# Substitutions in a nanobody against a RelE family toxin

The target was a type II toxin-antitoxin system RelE family toxin from Hyphomicrobiales.

Target sequence: MKVRITVEATYGDGLKALPPDRKKAANRAILKFAEEPGLPSLRFRPLRGQPNFYIINPTKGDRIILRMDGPDLYAVVDVGPHDNVYRRWDR

Starting nanobody, numbered sequentially along its chain: AVQLQASGGGFVQPGGSLRLSCAASGFDINYYGIGWFRQAPGKEREFVSAIFPLLGVTYYADSVKGRFTISRDNSKNTVYLQMNSLRAEDTATYYCAASRYVIMTSVSDVLYWGQGTQVTVSS

This is the structural model for those sequences.
Amino acid sequence: MKVRITVEATYGDGLKALPPDRKKAANRAILKFAEEPGLPSLRFRPLRGQPNFYIINPTKGDRIILRMDGPDLYAVVDVGPHDNVYRRWDR
Amino acid sequence: AVQLQASGGGFVQPGGSLRLSCAASGFDINYYGIGWFRQAPGKEREFVSAIFPLLGVTYYADSVKGRFTISRDNSKNTVYLQMNSLRAEDTATYYCAASRYVIMTSVSDVLYWGQGTQVTVSS
Repeated sequence: MKVRITVEATYGDGLKALPPDRKKAANRAILKFAEEPGLPSLRFRPLRGQPNFYIINPTKGDRIILRMDGPDLYAVVDVGPHDNVYRRWDR
Repeated sequence: AVQLQASGGGFVQPGGSLRLSCAASGFDINYYGIGWFRQAPGKEREFVSAIFPLLGVTYYADSVKGRFTISRDNSKNTVYLQMNSLRAEDTATYYCAASRYVIMTSVSDVLYWGQGTQVTVSS
């Protein structure tokens, strides 16, 4: 089953704050998610307190926020260090 | 308005080369799957090649692997298809296409179609 991915400009905004190696890791995590969303290293899970939002871990310290827009359809809306991301999303 | 302007088609002998260009306007190709499909007379439109914008990973139909190379110039919001070692069976109308999804591999993924550019490979 193919997972379809859209990307919003807010993801690009988050990437600007990351060094090149972490940008690459974030973008690779999106590709891995599209291919195998259940991959354990991604830790795909709901964002607490935010209906239809989900998290994956491109690295130990970074988080990507996904919005579910339909069955097997996700928008990538944010990325950054976990403290910054959690602050932005007000758990 | 969204537009995909394809150019570079023409008439070429077998073994020859052509380079197609697709200038996009009205959207940023960094956030969309973008690439090429083709349609020969009497046949269905088929996938040729596309780019995953986030890493620049390229995908090709088996029939063109090793002969065609897709590339992009983000500063010009433009995608290219370098077609080498052309064969008669490559004769088709080539369509630039964009998908709202970052991975585009089928006609059903396409959101925006450009007008076609004709490629004719014949002796």

All structures and binding outcomes here were predicted computationally, and none was measured.

## Leu111 to Ala

The nanobody's Leu111, in the CDR3 loop, had no steady contact with the target. Versus the starting design, the Ala mutant was predicted to bind better, and it became the baseline. Ala111 made no lasting contact either, although nanobody Tyr101 now also touched target Ile5. Any benefit was probably indirect, through the loop's shape.

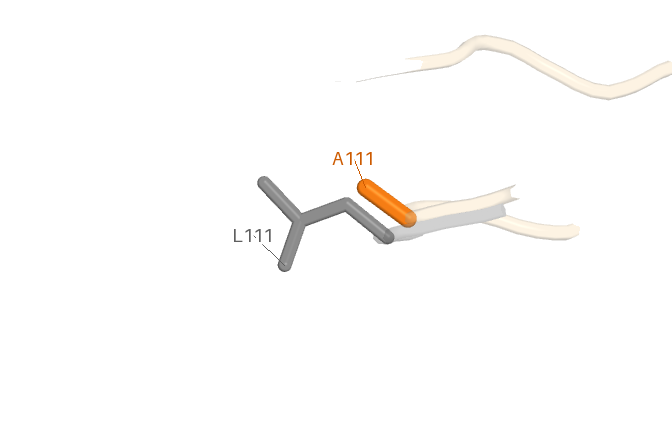
Leu111 to Ala, with the old side chain gray and the new one orange; target residues, blue elsewhere, are too distant to appear. Throughout, dashed lines are the polar contacts of just the one model drawn; the text goes by what most predictions agree on, which may be fewer bonds.

## Leu55 to Trp

In CDR2, Leu55 lay against target Lys24, Asn27 and Arg28. The Trp mutant performed worse than the baseline in the predictions and was dropped. Trp55 reached only Asn27, and neighbouring nanobody Leu54 lost its backbone hydrogen bond to that residue. The bulky indole may have displaced the loop.

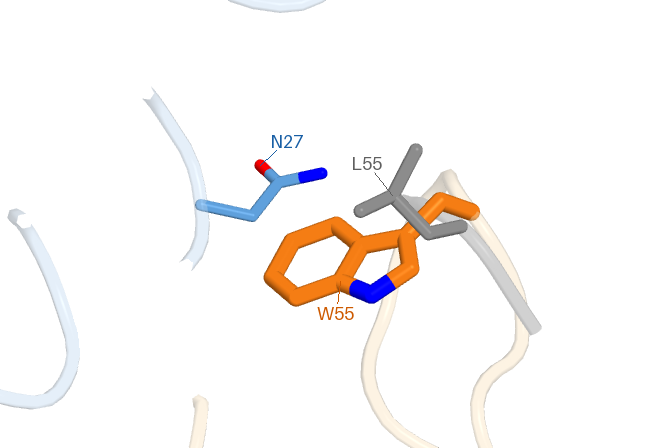
Leu55 to Trp beside target Asn27, with the old nanobody laid onto the new pose.

## Tyr31 to His, Tyr59 to Val and Tyr101 to Phe

Tyr31 in CDR1 grazed target Val7, Tyr59 in CDR2 grazed target Leu31 and Glu35, and Tyr101 in CDR3 covered target Arg4, Ile5, Thr6 and Leu73. With all three substitutions, binding was expected to fall far below the baseline. Phe101 kept its contacts, but His31 and Val59 held none, and the hydrogen bond from nanobody Leu54 disappeared. No single substitution could be blamed.

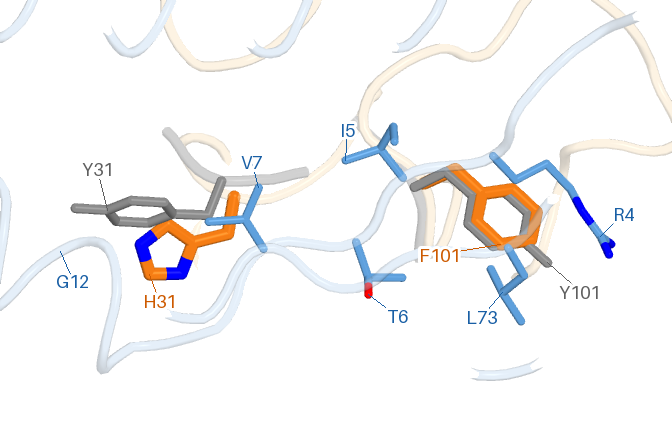
Tyr101 to Phe and Tyr31 to His, with target Arg4, Thr6, Val7 and Leu73.

## Leu55 to Asn

This substitution put an amide where leucine had touched target Lys24, Asn27 and Arg28. Versus the baseline, the mutant was predicted to bind far worse. It could not be placed reliably on the target. Leucine may suit this spot because even polar side chains offer nonpolar carbon stems to pack against.

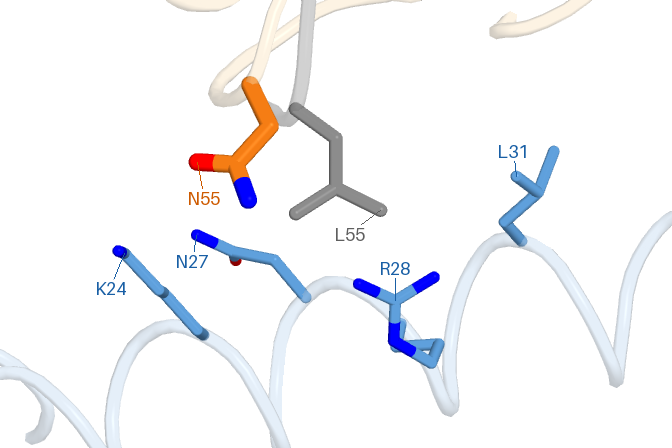
Leu55 to Asn, laid onto the earlier pose beside target Lys24, Asn27 and Arg28.

## Leu54 to Ile and Val102 to Glu

Nanobody Leu54 touched target Asn27 and Ile30, while Val102 in CDR3 touched target Ile5 and Val7 and shared a backbone hydrogen bond with Ile5. The mutant's predicted performance was far worse than the baseline's. No trustworthy complex emerged. Burying glutamate's charge among hydrophobic residues was a plausible cost, though the isoleucine could also have contributed.

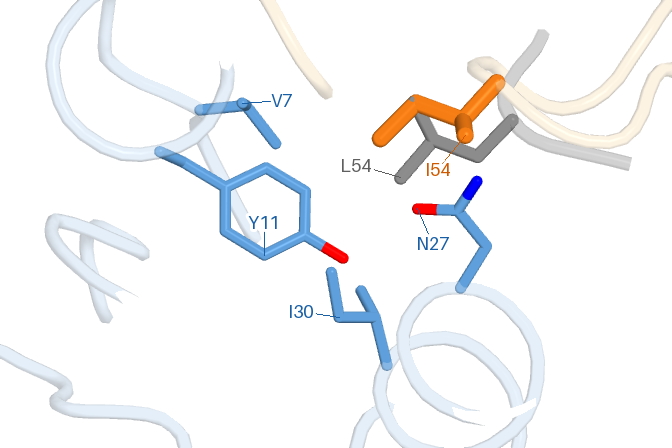
Leu54 to Ile, laid onto the earlier pose near target Val7, Tyr11, Asn27 and Ile30.

## Phe52 to Met and Leu55 to Ile

In CDR2, Phe52 rested on target Leu31, and Leu55 on target Lys24, Asn27 and Arg28. With both replaced, binding was expected to decrease sharply from the baseline. Met52 found no steady partner, Ile55 kept only target Asn27, and nanobody Leu54 lost its hydrogen bond. Both replacements were hydrophobic, suggesting that shape also mattered.

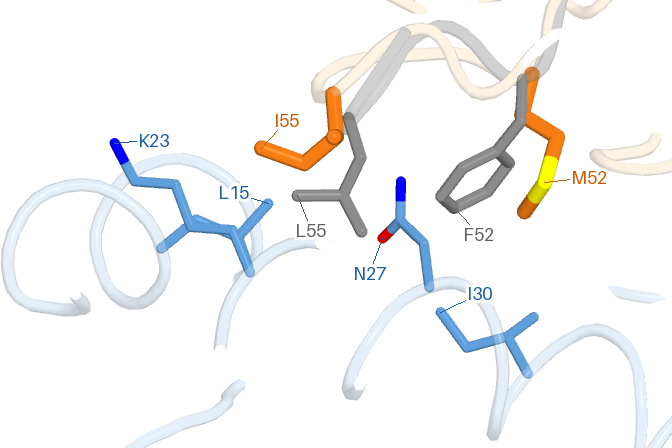
Leu55 to Ile and Phe52 to Met near target Asn27 and Ile30, with the old nanobody laid onto the new pose.

## Tyr101 to Trp and Val102 to Thr

These CDR3 residues together covered the target strand from Arg4 through Val7, plus Leu73. Versus the baseline, the mutant was computed to bind far worse. Its placement was uncertain. Tryptophan may have been too large, or threonine's hydroxyl ill suited to a nonpolar site.

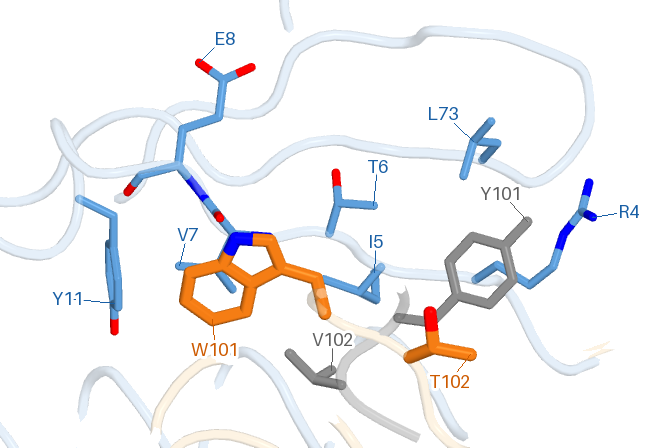
Tyr101 to Trp and Val102 to Thr, laid onto the earlier pose along target Arg4 through Glu8.

## Tyr101 to Asp and Val102 to His

The same strand-contacting pair received a carboxylate and an imidazole. This mutant performed far worse than the baseline in the predictions, with no dependable binding arrangement. Exchanging aromatic and aliphatic surfaces for groups that prefer water probably undermined the packing.

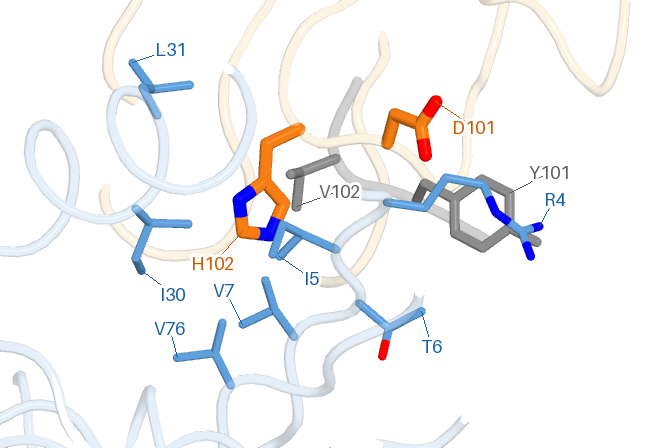
Tyr101 to Asp and Val102 to His, with target Arg4 through Val7, Ile30 and Leu31.

## Asn30 to Asp and Val102 to Leu

Asn30 in CDR1 had no stable target partner, while nanobody Val102 sat on target Ile5 and Val7. With these substitutions, binding was expected to increase, and both entered the baseline.

The nanobody shifted. Its Leu102 kept the backbone bond to target Ile5 and reached target Leu31, its Phe52 moved onto target Val7, and its Tyr31 gained target Glu8 and Ala9. Its Leu54 left target Asn27 for Tyr11 and Leu15. Leucine's extra reach may have encouraged this arrangement, but its effect was not separated from that of Asp30.

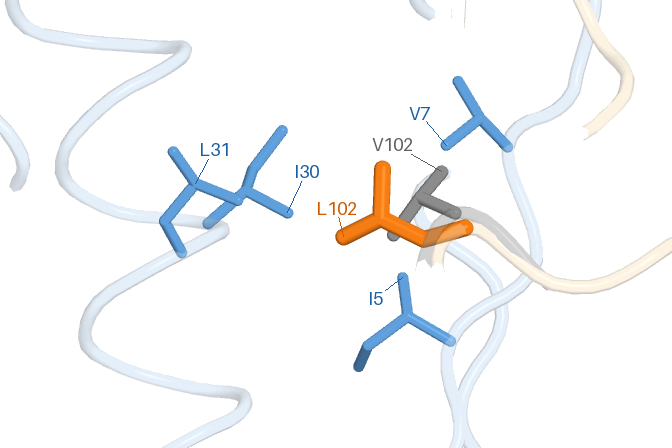
Val102 to Leu among target Ile5, Val7, Ile30 and Leu31.

## Phe52 to Asn, Leu54 to Tyr and Tyr101 to Asp

The nanobody's Phe52 now touched target Val7, and its Leu54 target Tyr11 and Leu15. Its Tyr101 lay on target Arg4, Thr6 and Leu73, hydrogen bonding to Arg4. Versus the new baseline, the mutant was predicted to bind far worse. No convincing complex formed, perhaps because several packing surfaces were disturbed at once.

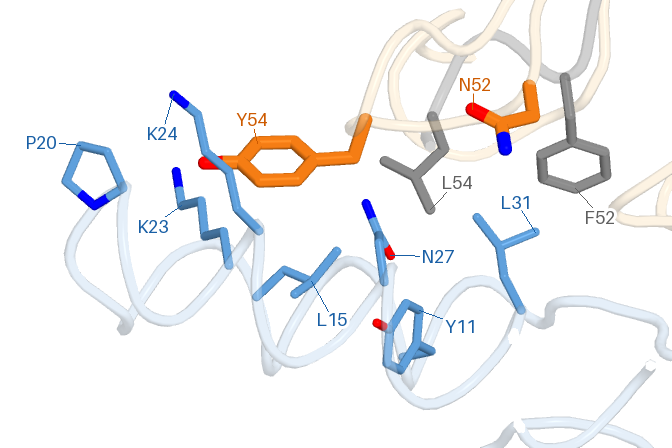
Leu54 to Tyr and Phe52 to Asn, with target Tyr11, Leu15, Asn27 and Leu31.

## Phe52 to His, Leu102 to Val and Ala111 to Leu

Nanobody Phe52 contacted target Val7, Leu102 contacted target Ile5 and Leu31, and Ala111 had no regular partner. The mutant's predicted performance was on par with the baseline, which was retained. His52 still met target Val7, Val102 kept the backbone bond, and nanobody Leu54 regained its bond to target Asn27. Another flat ring apparently could serve at position 52, although gains and losses may have cancelled.

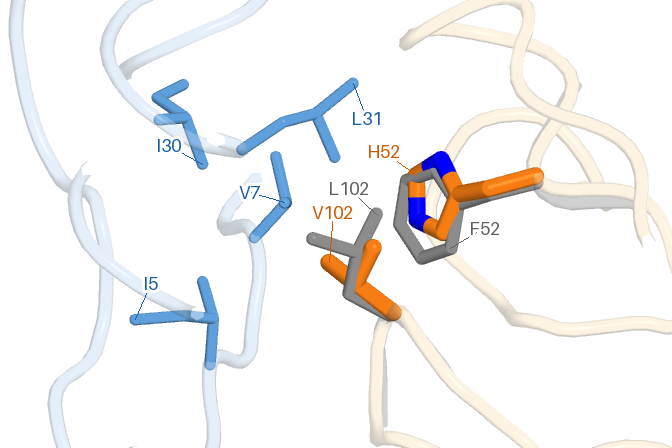
Leu102 to Val and Phe52 to His, with target Ile5, Val7, Ile30 and Leu31.

## Gly33 to Ala

Gly33 in CDR1 made no persistent target contact. With alanine there, binding was expected to drop far below the baseline. Ala33 also stayed off the target. The nanobody's Phe52 lost target Val7, its Leu55 lost target Ile30, and target Arg4 traded its hydrogen bond with nanobody Tyr101 for a salt bridge with Asp109 in CDR3. In this sequence, the added methyl may have nudged adjacent loops.

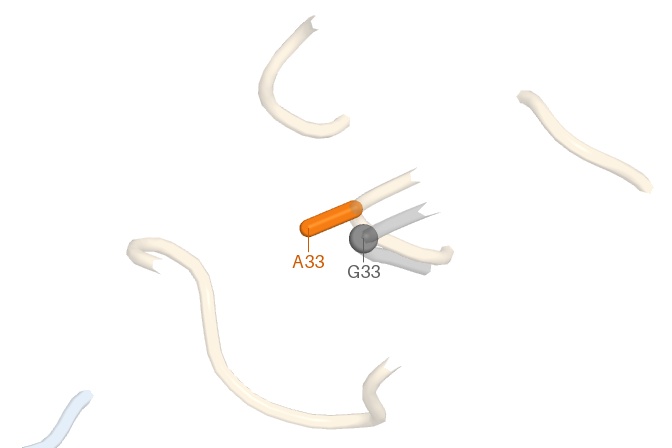
Gly33 to Ala, with no target residue near enough to draw.

## Leu55 to Ser, Leu102 to Tyr and Val107 to Ala

Nanobody Leu55 leaned on target Asn27 and Ile30, and Leu102 on target Ile5 and Leu31, while Val107 in CDR3 lacked steady contacts. Versus the baseline, the mutant was modelled as binding far worse. Tyr102 added packing and a hydrogen bond to target Asn27, but the pose moved, Ser55 only brushed the target, and nanobody Tyr31 lost target Val7 and Glu8. The local gains seemingly could not offset those losses.

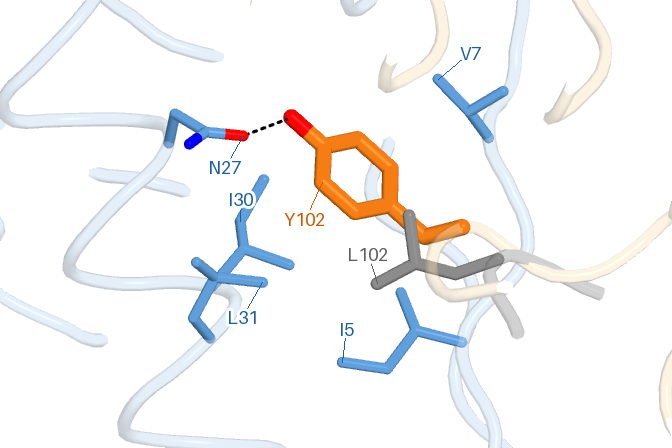
Leu102 to Tyr among target Ile5, Asn27, Ile30 and Leu31.

## Phe52 to Ile and Tyr101 to Met

The nanobody's Phe52 ring met target Val7, and its Tyr101 ring met target Arg4, Thr6 and Leu73. The mutant performed far worse than the baseline in the calculations. Met101 kept those partners without the hydrogen bond, while Ile52 merely skimmed target Leu31. Flat rings may fit one or both sites better than aliphatic chains.

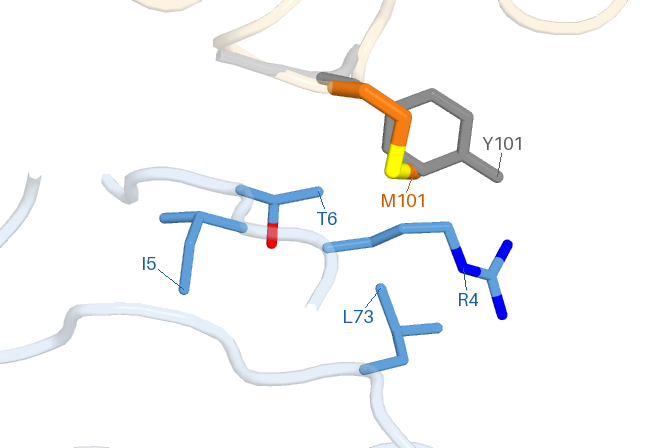
Tyr101 to Met, with target Arg4, Ile5, Thr6 and Leu73.

## Tyr31 to His and Tyr101 to Phe

Nanobody Tyr31 spanned target Val7, Glu8, Ala9 and Gly12, and Tyr101 held target Arg4, Thr6 and Leu73. With both replaced, binding was expected to decrease greatly from the baseline. His31 retained only target Ala9, and Phe101 kept its packing but lost the hydrogen bond. The smaller ring at position 31 or the missing hydroxyl at 101 could have been responsible.

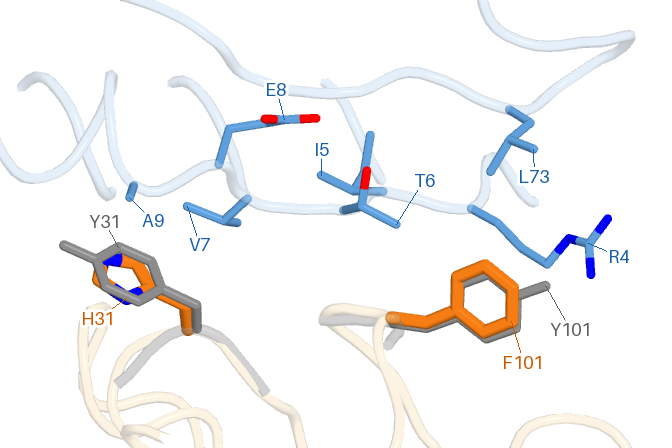
Tyr101 to Phe and Tyr31 to His, with target Arg4 through Ala9 and Leu73.

## Gly33 to Ala, Leu54 to Gly and Leu55 to Ala

Nanobody Gly33 had no steady partner, whereas the two leucines covered target Tyr11, Leu15, Asn27 and Ile30, all in helices. Versus the baseline, predicted binding was far worse. The mutant had no reliable pose. Trimming the leucines probably removed useful packing, but Ala33 alone had already been costly.

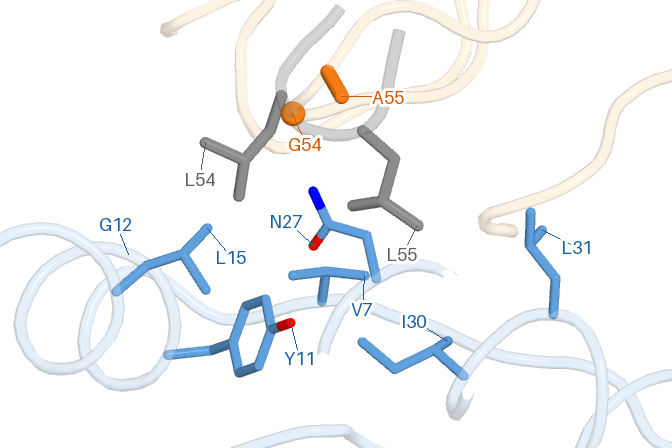
Leu55 to Ala and Leu54 to Gly, laid onto the earlier pose near target Tyr11, Leu15, Asn27 and Ile30.

## Gly33 to Ala, Pro53 to Ile and Ile103 to Lys

None of these residues, one from each CDR, touched the target consistently. The mutant was predicted to perform better than the baseline, and all three substitutions were kept. The new side chains made no steady contacts either. Target Arg4 again exchanged its hydrogen bond with nanobody Tyr101 for a salt bridge with nanobody Asp109, as with Ala33 alone, so the contacts did not explain the gain. Ile53 or Lys103 may have helped the loops accommodate the alanine.

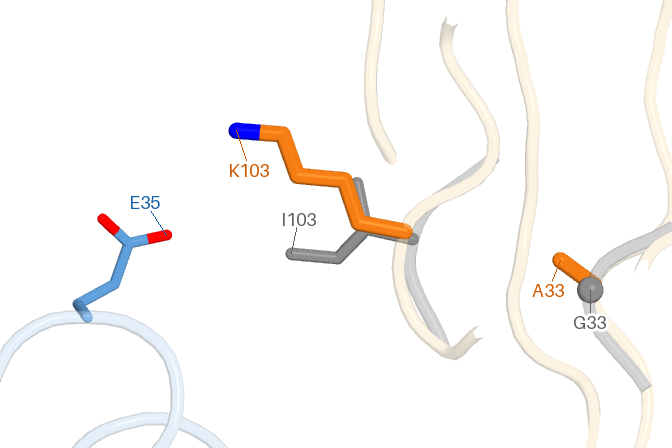
Ile103 to Lys and Gly33 to Ala, with target Glu35.

## What this target wants from a binder

That last mutant was the best overall, with predicted binding far better than the start. It carried Asn30 to Asp, Gly33 to Ala, Pro53 to Ile, Val102 to Leu, Ile103 to Lys and Leu111 to Ala.

Final sequence: AVQLQASGGGFVQPGGSLRLSCAASGFDIDYYAIGWFRQAPGKEREFVSAIFILLGVTYYADSVKGRFTISRDNSKNTVYLQMNSLRAEDTATYYCAASRYLKMTSVSDVAYWGQGTQVTVSS

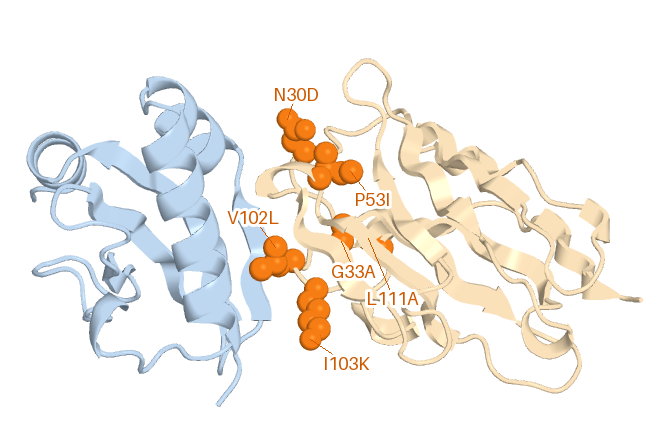
The final complex, with the target pale blue, the nanobody pale orange and side chains that differ from the start as orange spheres.

The predictions favored a CDR3 laid along the target's strand, with Tyr101 over target Arg4, Thr6 and Leu73, and leucine or valine at position 102 bonding backbone to backbone with target Ile5. In CDR1, they favored Tyr31 across target Val7, Glu8, Ala9 and Gly12. In CDR2, they favored a flat ring at position 52 against target Val7, Leu54 against target Tyr11 and Leu15, and Leu55 against target Asn27, Ile30 and Leu31, with nanobody Val57 also touching Leu31.

The predictions argued against a bulky or polar residue at nanobody position 55. Less directly, since the substitutions came in groups, they argued against replacing its Tyr31, Leu54 or Tyr101, or putting polar groups at position 102. Residues outside the interface were best judged in combination: Ala33 was disfavored alone, yet belonged to the best predicted design alongside Ile53 and Lys103.